The starting design was a 71-residue minibinder modelled against GTP cyclohydrolase I (GTP-CH-I). It sat with its third strand along the edge of a target sheet and its loops against a neighbouring helix.

Target sequence: MIVASYSFRVRYAEVDSMKFVYYGNYAQYFELGRVELFRKIGISYNEIEKRGIWLPVSEFSVKYIKSARYDDLLTVKTYIRKIPGVRIIFDYELFNEKNELITTASTTLYFFDPERKKIISCPDFLLTLIKDNWK

Starting binder: GLADMNPELVVTPDGRIVYLRNLPEPRDGRPLTVTFRRADDGWHVTLRRSPDDEAVWFFRDDGSTELLRAR

In silico complex, binder last:
Amino acid sequence: MIVASYSFRVRYAEVDSMKFVYYGNYAQYFELGRVELFRKIGISYNEIEKRGIWLPVSEFSVKYIKSARYDDLLTVKTYIRKIPGVRIIFDYELFNEKNELITTASTTLYFFDPERKKIISCPDFLLTLIKDNWK
Amino acid sequence: GLADMNPELVVTPDGRIVYLRNLPEPRDGRPLTVTFRRADDGWHVTLRRSPDDEAVWFFRDDGSTELLRAR
Repeated sequence: MIVASYSFRVRYAEVDSMKFVYYGNYAQYFELGRVELFRKIGISYNEIEKRGIWLPVSEFSVKYIKSARYDDLLTVKTYIRKIPGVRIIFDYELFNEKNELITTASTTLYFFDPERKKIISCPDFLLTLIKDNWK
Repeated sequence: GLADMNPELVVTPDGRIVYLRNLPEPRDGRPLTVTFRRADDGWHVTLRRSPDDEAVWFFRDDGSTELLRAR
């Protein structure tokens, strides 16, 4: 599998008046994790799009276990557990600085060729990067 | 229950959540699972705390919402 970790601070824009992170704002933390995982294996989302491949989300799931607050230091661990075919699935674990698991999540994306208007399998350039970084 | 929450959801077509309100309090320590599945003209959103405590909402791209089922 591939795993990547990234740490960040919760900002004021992300919290309610009691300084708790709105449930809706956790999704941006998972996106950050996914983007940084791709960078770790050597490619950006922008580069994937420049090569003519889109990655729309078809499903995601989130389990909220514990709350996060303004100025918490959070670590998102992002996983690819299966070699992708038509779909690529990312799993996420979000930890606070006490090393407590506060949120889990999963996103399912599919590979789309916008010129042909077709769902396709994971393109070879990306599949090679994933396999080269596979543990 | 979860059918009475009347959640408010705004999601971009690429699945980015812009706004989500009227869910159980995140600070009370009871886990909540939320699942979003893309349909042709909107999102099916499942709120679940247990096998016997769930609700499925449909948030259409035109802004309308509908409770599809609850248990």

Binder residues L32, V34, F36 and R38 formed a ladder of backbone hydrogen bonds with target Y64, V62, F60 and S58, respectively. Binder R16 and R37 added salt bridges to target E31 and E59. All structures were computed, and each effect came from comparing predicted interfaces, with nothing measured.

## Mutant 1: R27M

If R27M was introduced, the predicted verdict for binding was essentially no change. The binder's loop arginine had rested against target F20, whereas methionine found no lasting partner. That contact appeared dispensable, and the starting design remained the template.

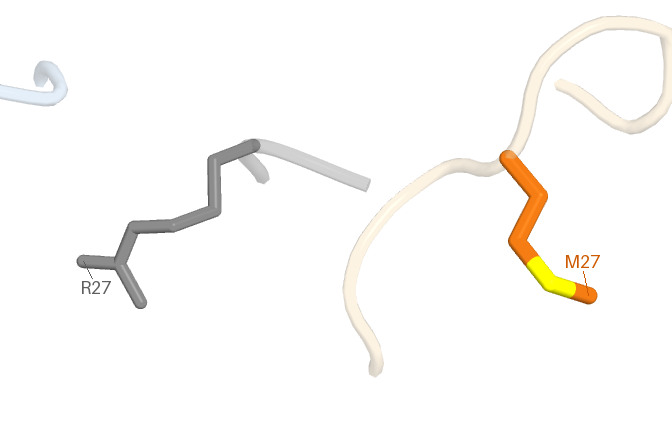
R27M is shown with the old binder laid onto the new pose, the old side chain gray and the new orange; target residues, blue elsewhere, are too distant to draw. Dashes in these pictures mark polar contacts in a single prediction; the description keeps to bonds found in a majority of the models.

## Mutant 2: V18L

The binder was altered by V18L, and its predicted grip tightened greatly. Valine, on the second strand, had made no persistent contact, but the longer leucine reached the hydrophobic target residues V57 and F60.

Nearby, binder G15 and R16 gained backbone hydrogen bonds with target V57 and R34. These gains presumably outweighed binder I17 leaving target F60 and binder D14 approaching the similarly charged target E49. This mutant became the template.

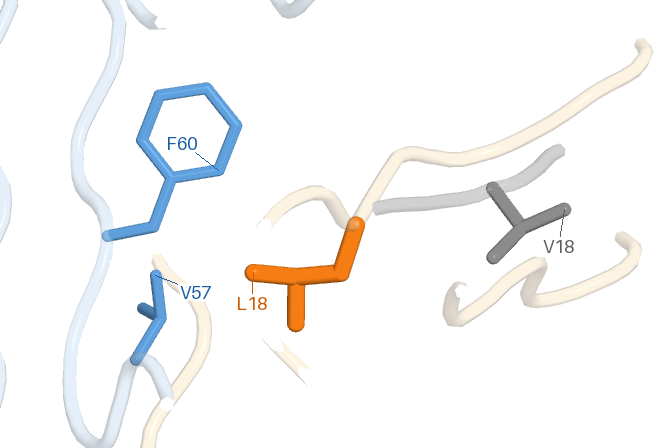
V18L is shown beside target V57 and F60, with the old binder laid onto the new pose.

## Mutant 3: G15M/F36Y

Introducing G15M/F36Y increased the binder's predicted affinity. Methionine kept the loop's backbone bond to target V57 and added a nonpolar contact with target P56. Tyrosine, like phenylalanine before it, bonded through its backbone to target F60 and lay against it. The new methionine contact offered a plausible explanation, but neither change was tested alone. Both were carried forward.

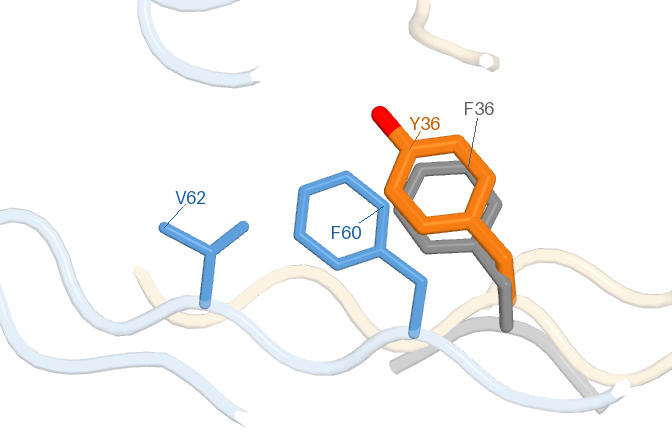
F36Y is shown with target F60 and V62.

## Mutant 4: L32T

Compared with the template, L32T was predicted to bind worse. Threonine preserved the third strand's backbone bond to target Y64 but lost leucine's packing against that residue, probably because it was too short and polar to cover the ring. Binder I17 gained a contact with target Q28, but leucine stayed.

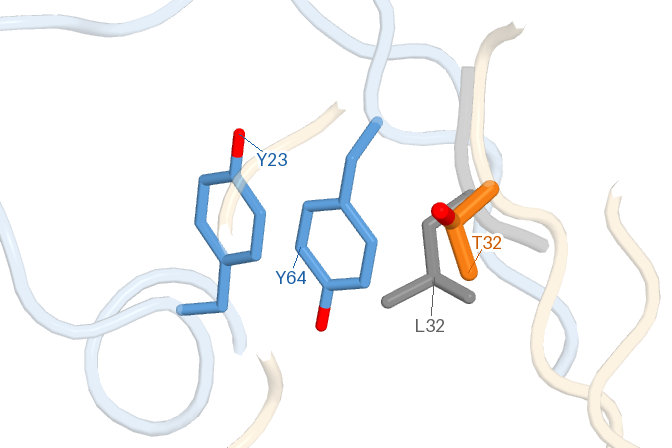
L32T is shown with target Y23 and Y64.

## Mutant 5: T35V

With T35V in place, the computed verdict was about the same binding. The third-strand threonine had both touched target S61 and hydrogen-bonded to it. Valine, similar in shape but without a hydroxyl, kept only the packing, suggesting that the bond contributed little. The template was retained.

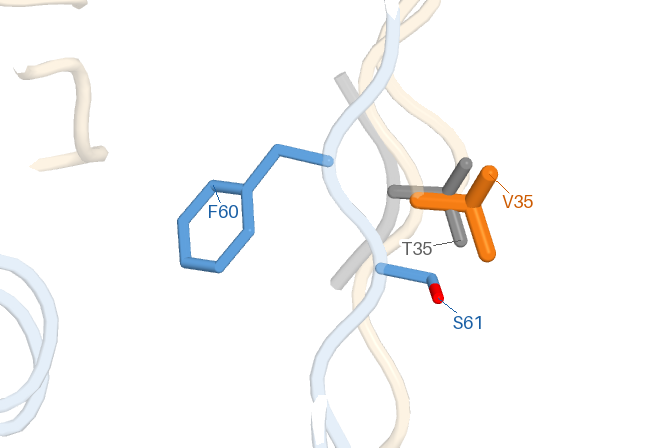
T35V is shown with target F60 and S61.

## Mutant 6: I17W/N22Y

The binder was altered by I17W/N22Y, and its modelled grip stayed much as it was. Isoleucine had touched E31 on the target helix, and tryptophan spread over A27 and Q28 as well. Binder Y19 lost its own contact with target A27, so one contact may simply have replaced another. Binder loop position 22 engaged nothing in either form, and neither change was kept.

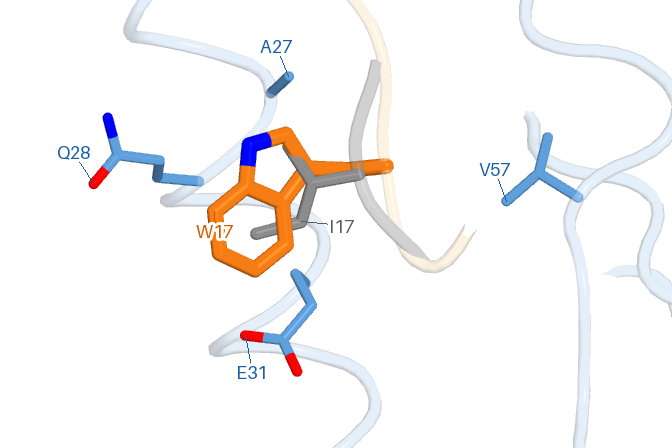
I17W is shown with target A27, Q28, E31 and V57.

## Mutant 7: N22V/E25V

Introducing N22V/E25V decreased the predicted affinity. Binder position 22 again made no lasting contact, and valine at 25 lost only the glutamate's glancing approach to target F20 and Y23. The contacts did not really explain the decline, though two branched valines may have suited the loop poorly. Both were discarded.

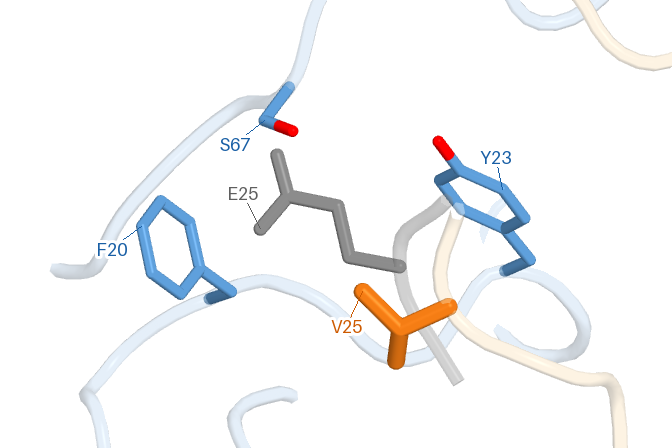
E25V is shown with target F20, Y23 and S67.

## Mutant 8: L18V/T35I

Against the template, L18V/T35I came out roughly equivalent in predicted binding. Valine gave up leucine's seat on target V57 and F60, only grazing A27 and F60. Isoleucine lay against target S61 without the hydrogen bond, and binder D14 picked up target W54.

Given leucine's large earlier benefit, this was surprising. Changes adopted since, or I35 itself, may have compensated, but the contacts did not settle it. The template kept L18 and T35.

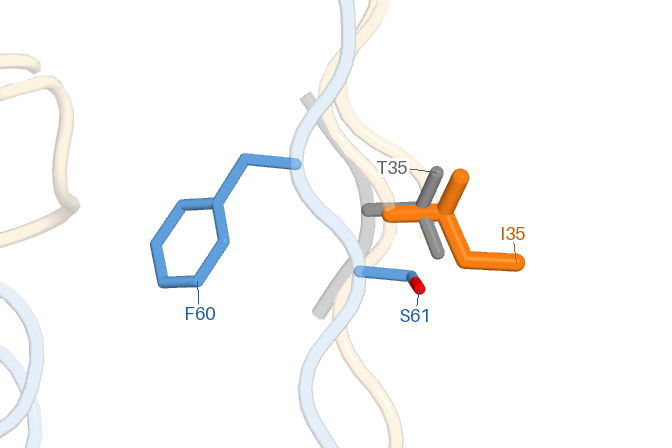
T35I is shown with target F60 and S61.

## Mutant 9: Y36W

If Y36W was introduced, the predicted verdict was severe impairment. Tryptophan retained the backbone bond and packing with target F60 and also reached target V62, while binder Y19 lost target A27. The larger ring may have crowded a site that accommodated phenylalanine and tyrosine, although the contacts hardly accounted for so large a loss. Tyrosine stayed.

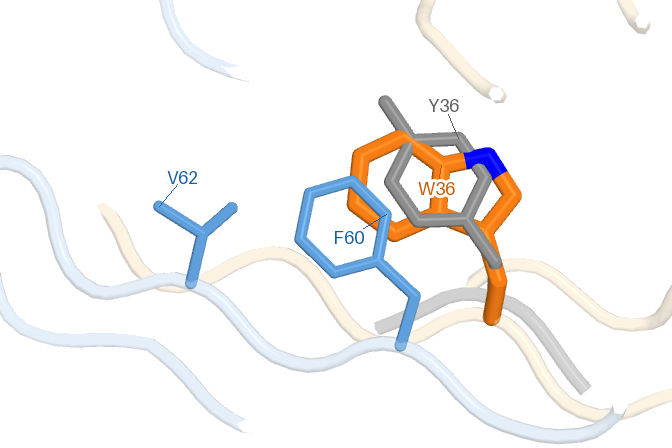
Y36W is shown with target F60 and V62.

## Mutant 10: M15P/T35V

The binder was altered by M15P/T35V, and its predicted grip loosened sharply. Proline lost both the packing with target P56 and the backbone bond to target V57, and binder R16 no longer lay against target E31. Valine still touched target S61.

Because T35V alone had been neutral, proline was the likely cause. Unlike glycine or methionine, it has no amide hydrogen to donate, and its ring restricts the backbone. The pair was dropped.

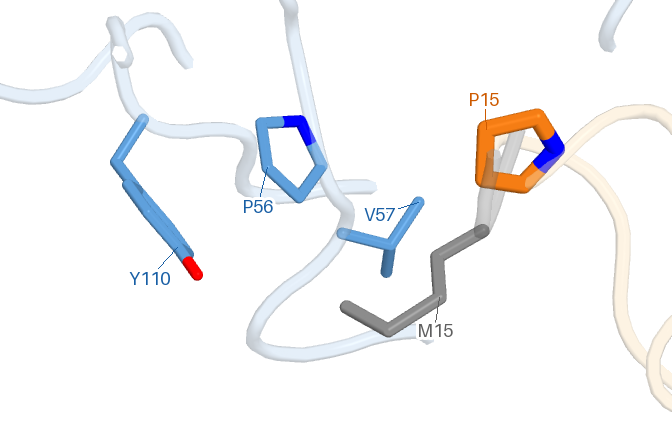
M15P is shown with target P56, V57 and Y110.

## Mutant 11: D14R/I17Y

Introducing D14R/I17Y raised the predicted affinity. Aspartate had placed a negative charge near target E49, whereas arginine formed a salt bridge with it and leaned on target W54. Tyrosine extended isoleucine's contact with target E31 to A27 and Q28.

Tryptophan had covered those same helix residues in a neutral mutant, which hinted that the charge reversal mattered more, but the changes were never separated. Both entered the template.

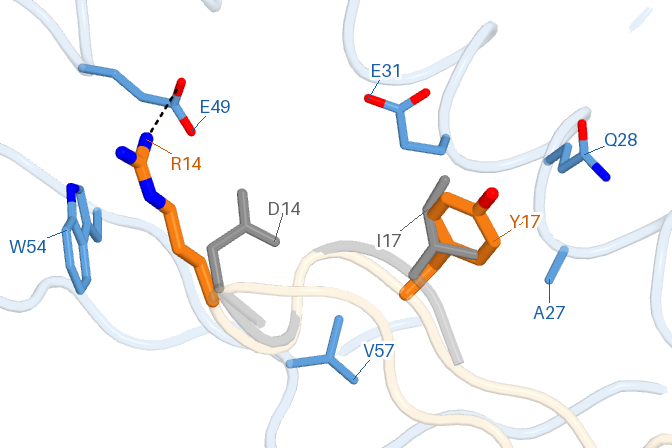
D14R and I17Y are shown with target A27, Q28, E31, E49, W54 and V57.

## Mutant 12: L18W

Relative to the template, L18W was predicted to bind far worse. Tryptophan failed to take over leucine's place on target V57 and F60, probably for lack of room, and the binder moved. Binder R14 lost target E49 and W54, and binder M15 lost target P56. A new contact between binder T35 and target E59 did not make up for this, and leucine was retained.

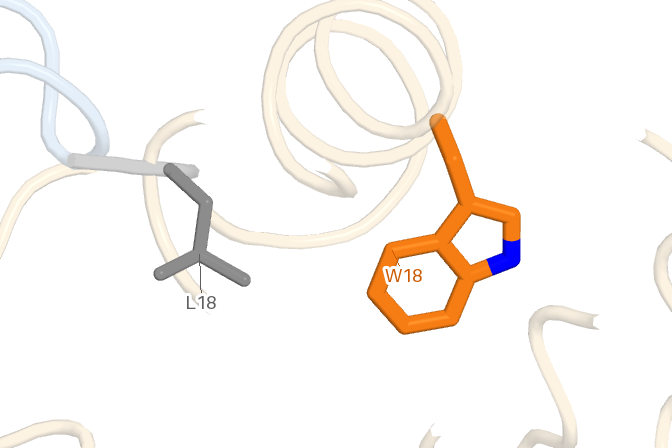
L18W is shown with the old binder laid onto the new pose and no target residue near enough to draw.

## Mutant 13: T33N/T35V

With T33N/T35V in place, the verdict for predicted binding was no appreciable change. Binder T33 had only skimmed target S61, V62 and K63, while asparagine settled against K63. Valine again kept the contact with target S61 without its hydrogen bond. Both third-strand positions seemed tolerant, and the template stood.

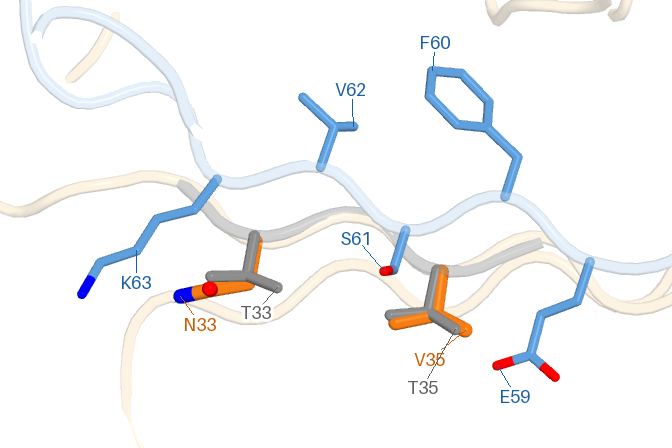
T33N and T35V are shown with target E59, F60, S61, V62 and K63.

## Mutant 14: E25R/P26F

The binder was altered by E25R/P26F, and its modelled grip became much weaker. Arginine turned a like-charge approach to target D16 into a salt bridge and gained a backbone hydrogen bond with target Y23. Phenylalanine touched target F20, where proline had rested on target Y23.

However, the binder repositioned, pulling its R14 and M15 away from target E49, W54 and P56. Losing proline's rigidity may have reshaped the loop, though either change could have been responsible. Neither was kept.

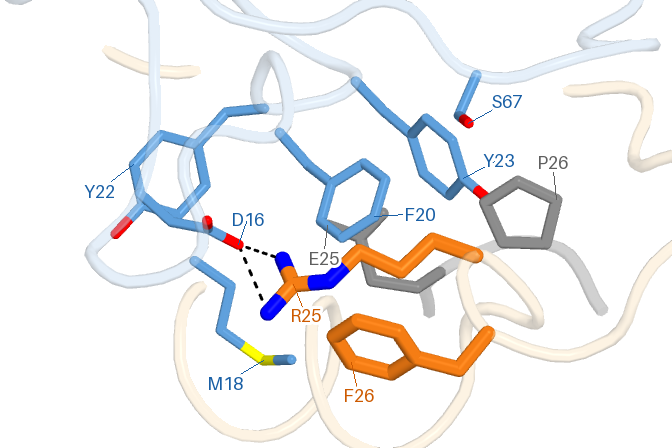
E25R and P26F are shown with target D16, M18, F20, Y22, Y23 and S67.

## Mutant 15: R14V/L23F

Introducing R14V/L23F greatly decreased the predicted affinity. Valine lost arginine's hold on target E49 and W54, and phenylalanine lost leucine's contacts with target Y23 and Y64. The binder settled differently, and even the backbone bond from its M15 to target V57 broke. Lost charge, added bulk or both could have driven this, and the template was unchanged.

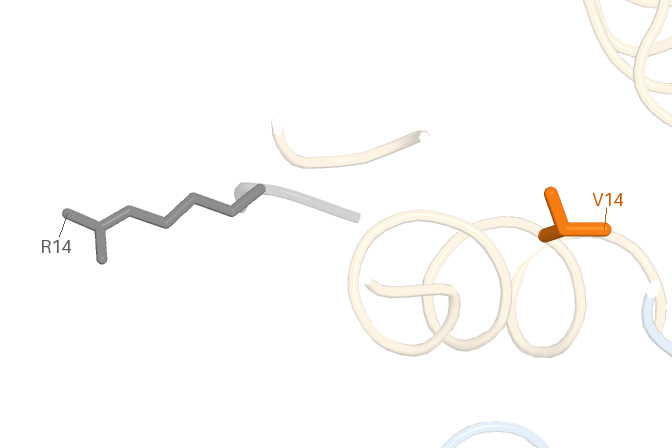
R14V is shown with the old binder laid onto the new pose and no target residue within drawing range.

## Mutant 16: S50N

Set against the template, S50N was computed to bind about equally well. Neither serine nor asparagine at this fourth-strand position engaged the target, consistent with a mild polar exchange outside the interface. Serine stayed.

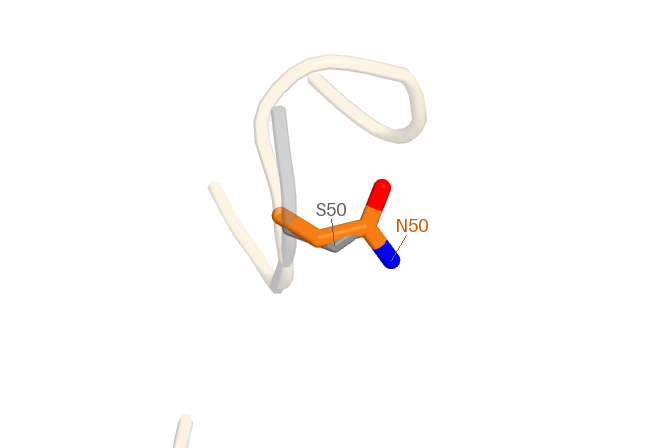
S50N is shown with no target residue close enough to draw.

## Mutant 17: R16Y/L18Y

If R16Y/L18Y was introduced, the predicted verdict was a large impairment. Binder R16 had formed salt bridges with target E31 and E49, lain against E31 and Y45, and made a backbone hydrogen bond with R34. In the rearranged complex its replacement touched only target Y22, and binder Y18 lost leucine's contacts with target V57 and F60.

Binder R14 and M15 also lost contacts. Removing a charge from an acidic patch and enlarging position 18 were both plausible causes, and the pair was rejected.

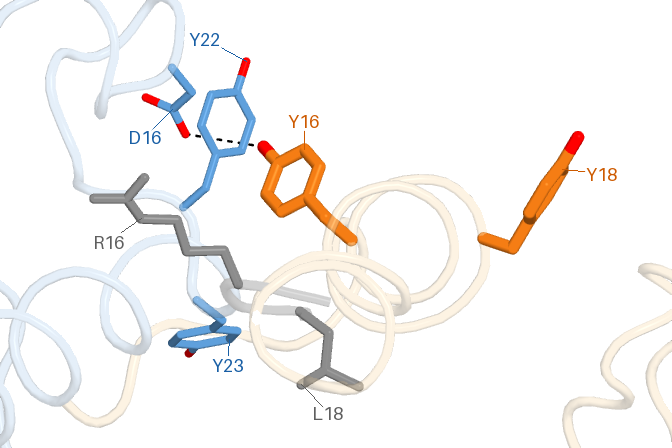
R16Y and L18Y are shown with target D16, Y22 and Y23, with the old binder laid onto the new pose.

## The final design and what the target favored

The best design carried D14R/G15M/I17Y/V18L/F36Y. It was predicted to bind far better than the starting design, with a confidently modelled interface.

Final binder: GLADMNPELVVTPRMRYLYLRNLPEPRDGRPLTVTYRRADDGWHVTLRRSPDDEAVWFFRDDGSTELLRAR

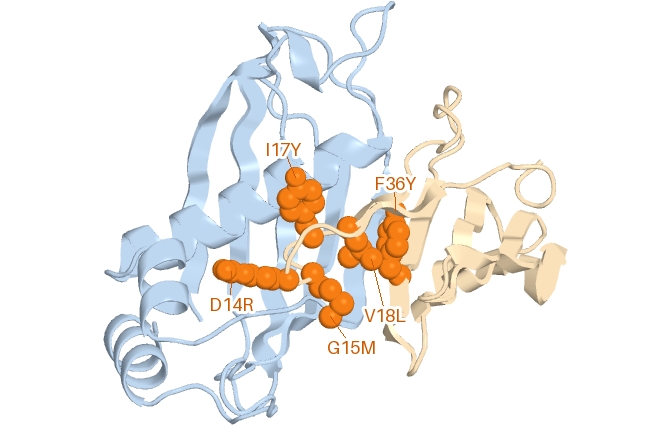
The final complex is shown with the target pale blue, the binder pale orange and the side chains that differ from the start as orange spheres.

The predictions favored a binder strand paired with the target edge from S58 to Y64, through binder positions 32, 34, 36 and 38. Along it, they preferred hydrophobic leucine to threonine at 32 and accepted a single aromatic ring at 36. Binder positions 33 and 35 tolerated modest substitutions, as did 27 and 50 elsewhere.

They also favored a second anchor at binder positions 14 to 18. This offered arginines at 14 and 16 to the acidic patch of target E31 and E49, a methionine at 15 able to touch target P56 and bond to the V57 backbone, and a tyrosine at 17 along the target helix. At 18, medium-sized leucine suited target V57 and F60, although valine sufficed in one later combination.

The predictions disfavored tryptophan at binder 18 or 36 and, by inference, proline at 15. They also went against the paired valines at 22 and 25, and the double changes that removed binder R14 and L23, R16 and L18, or E25 and P26. Several of the poorest mutants gained contacts while dislodging the loop around binder R14 and M15, so keeping that loop seated appeared to matter more than adding contacts elsewhere.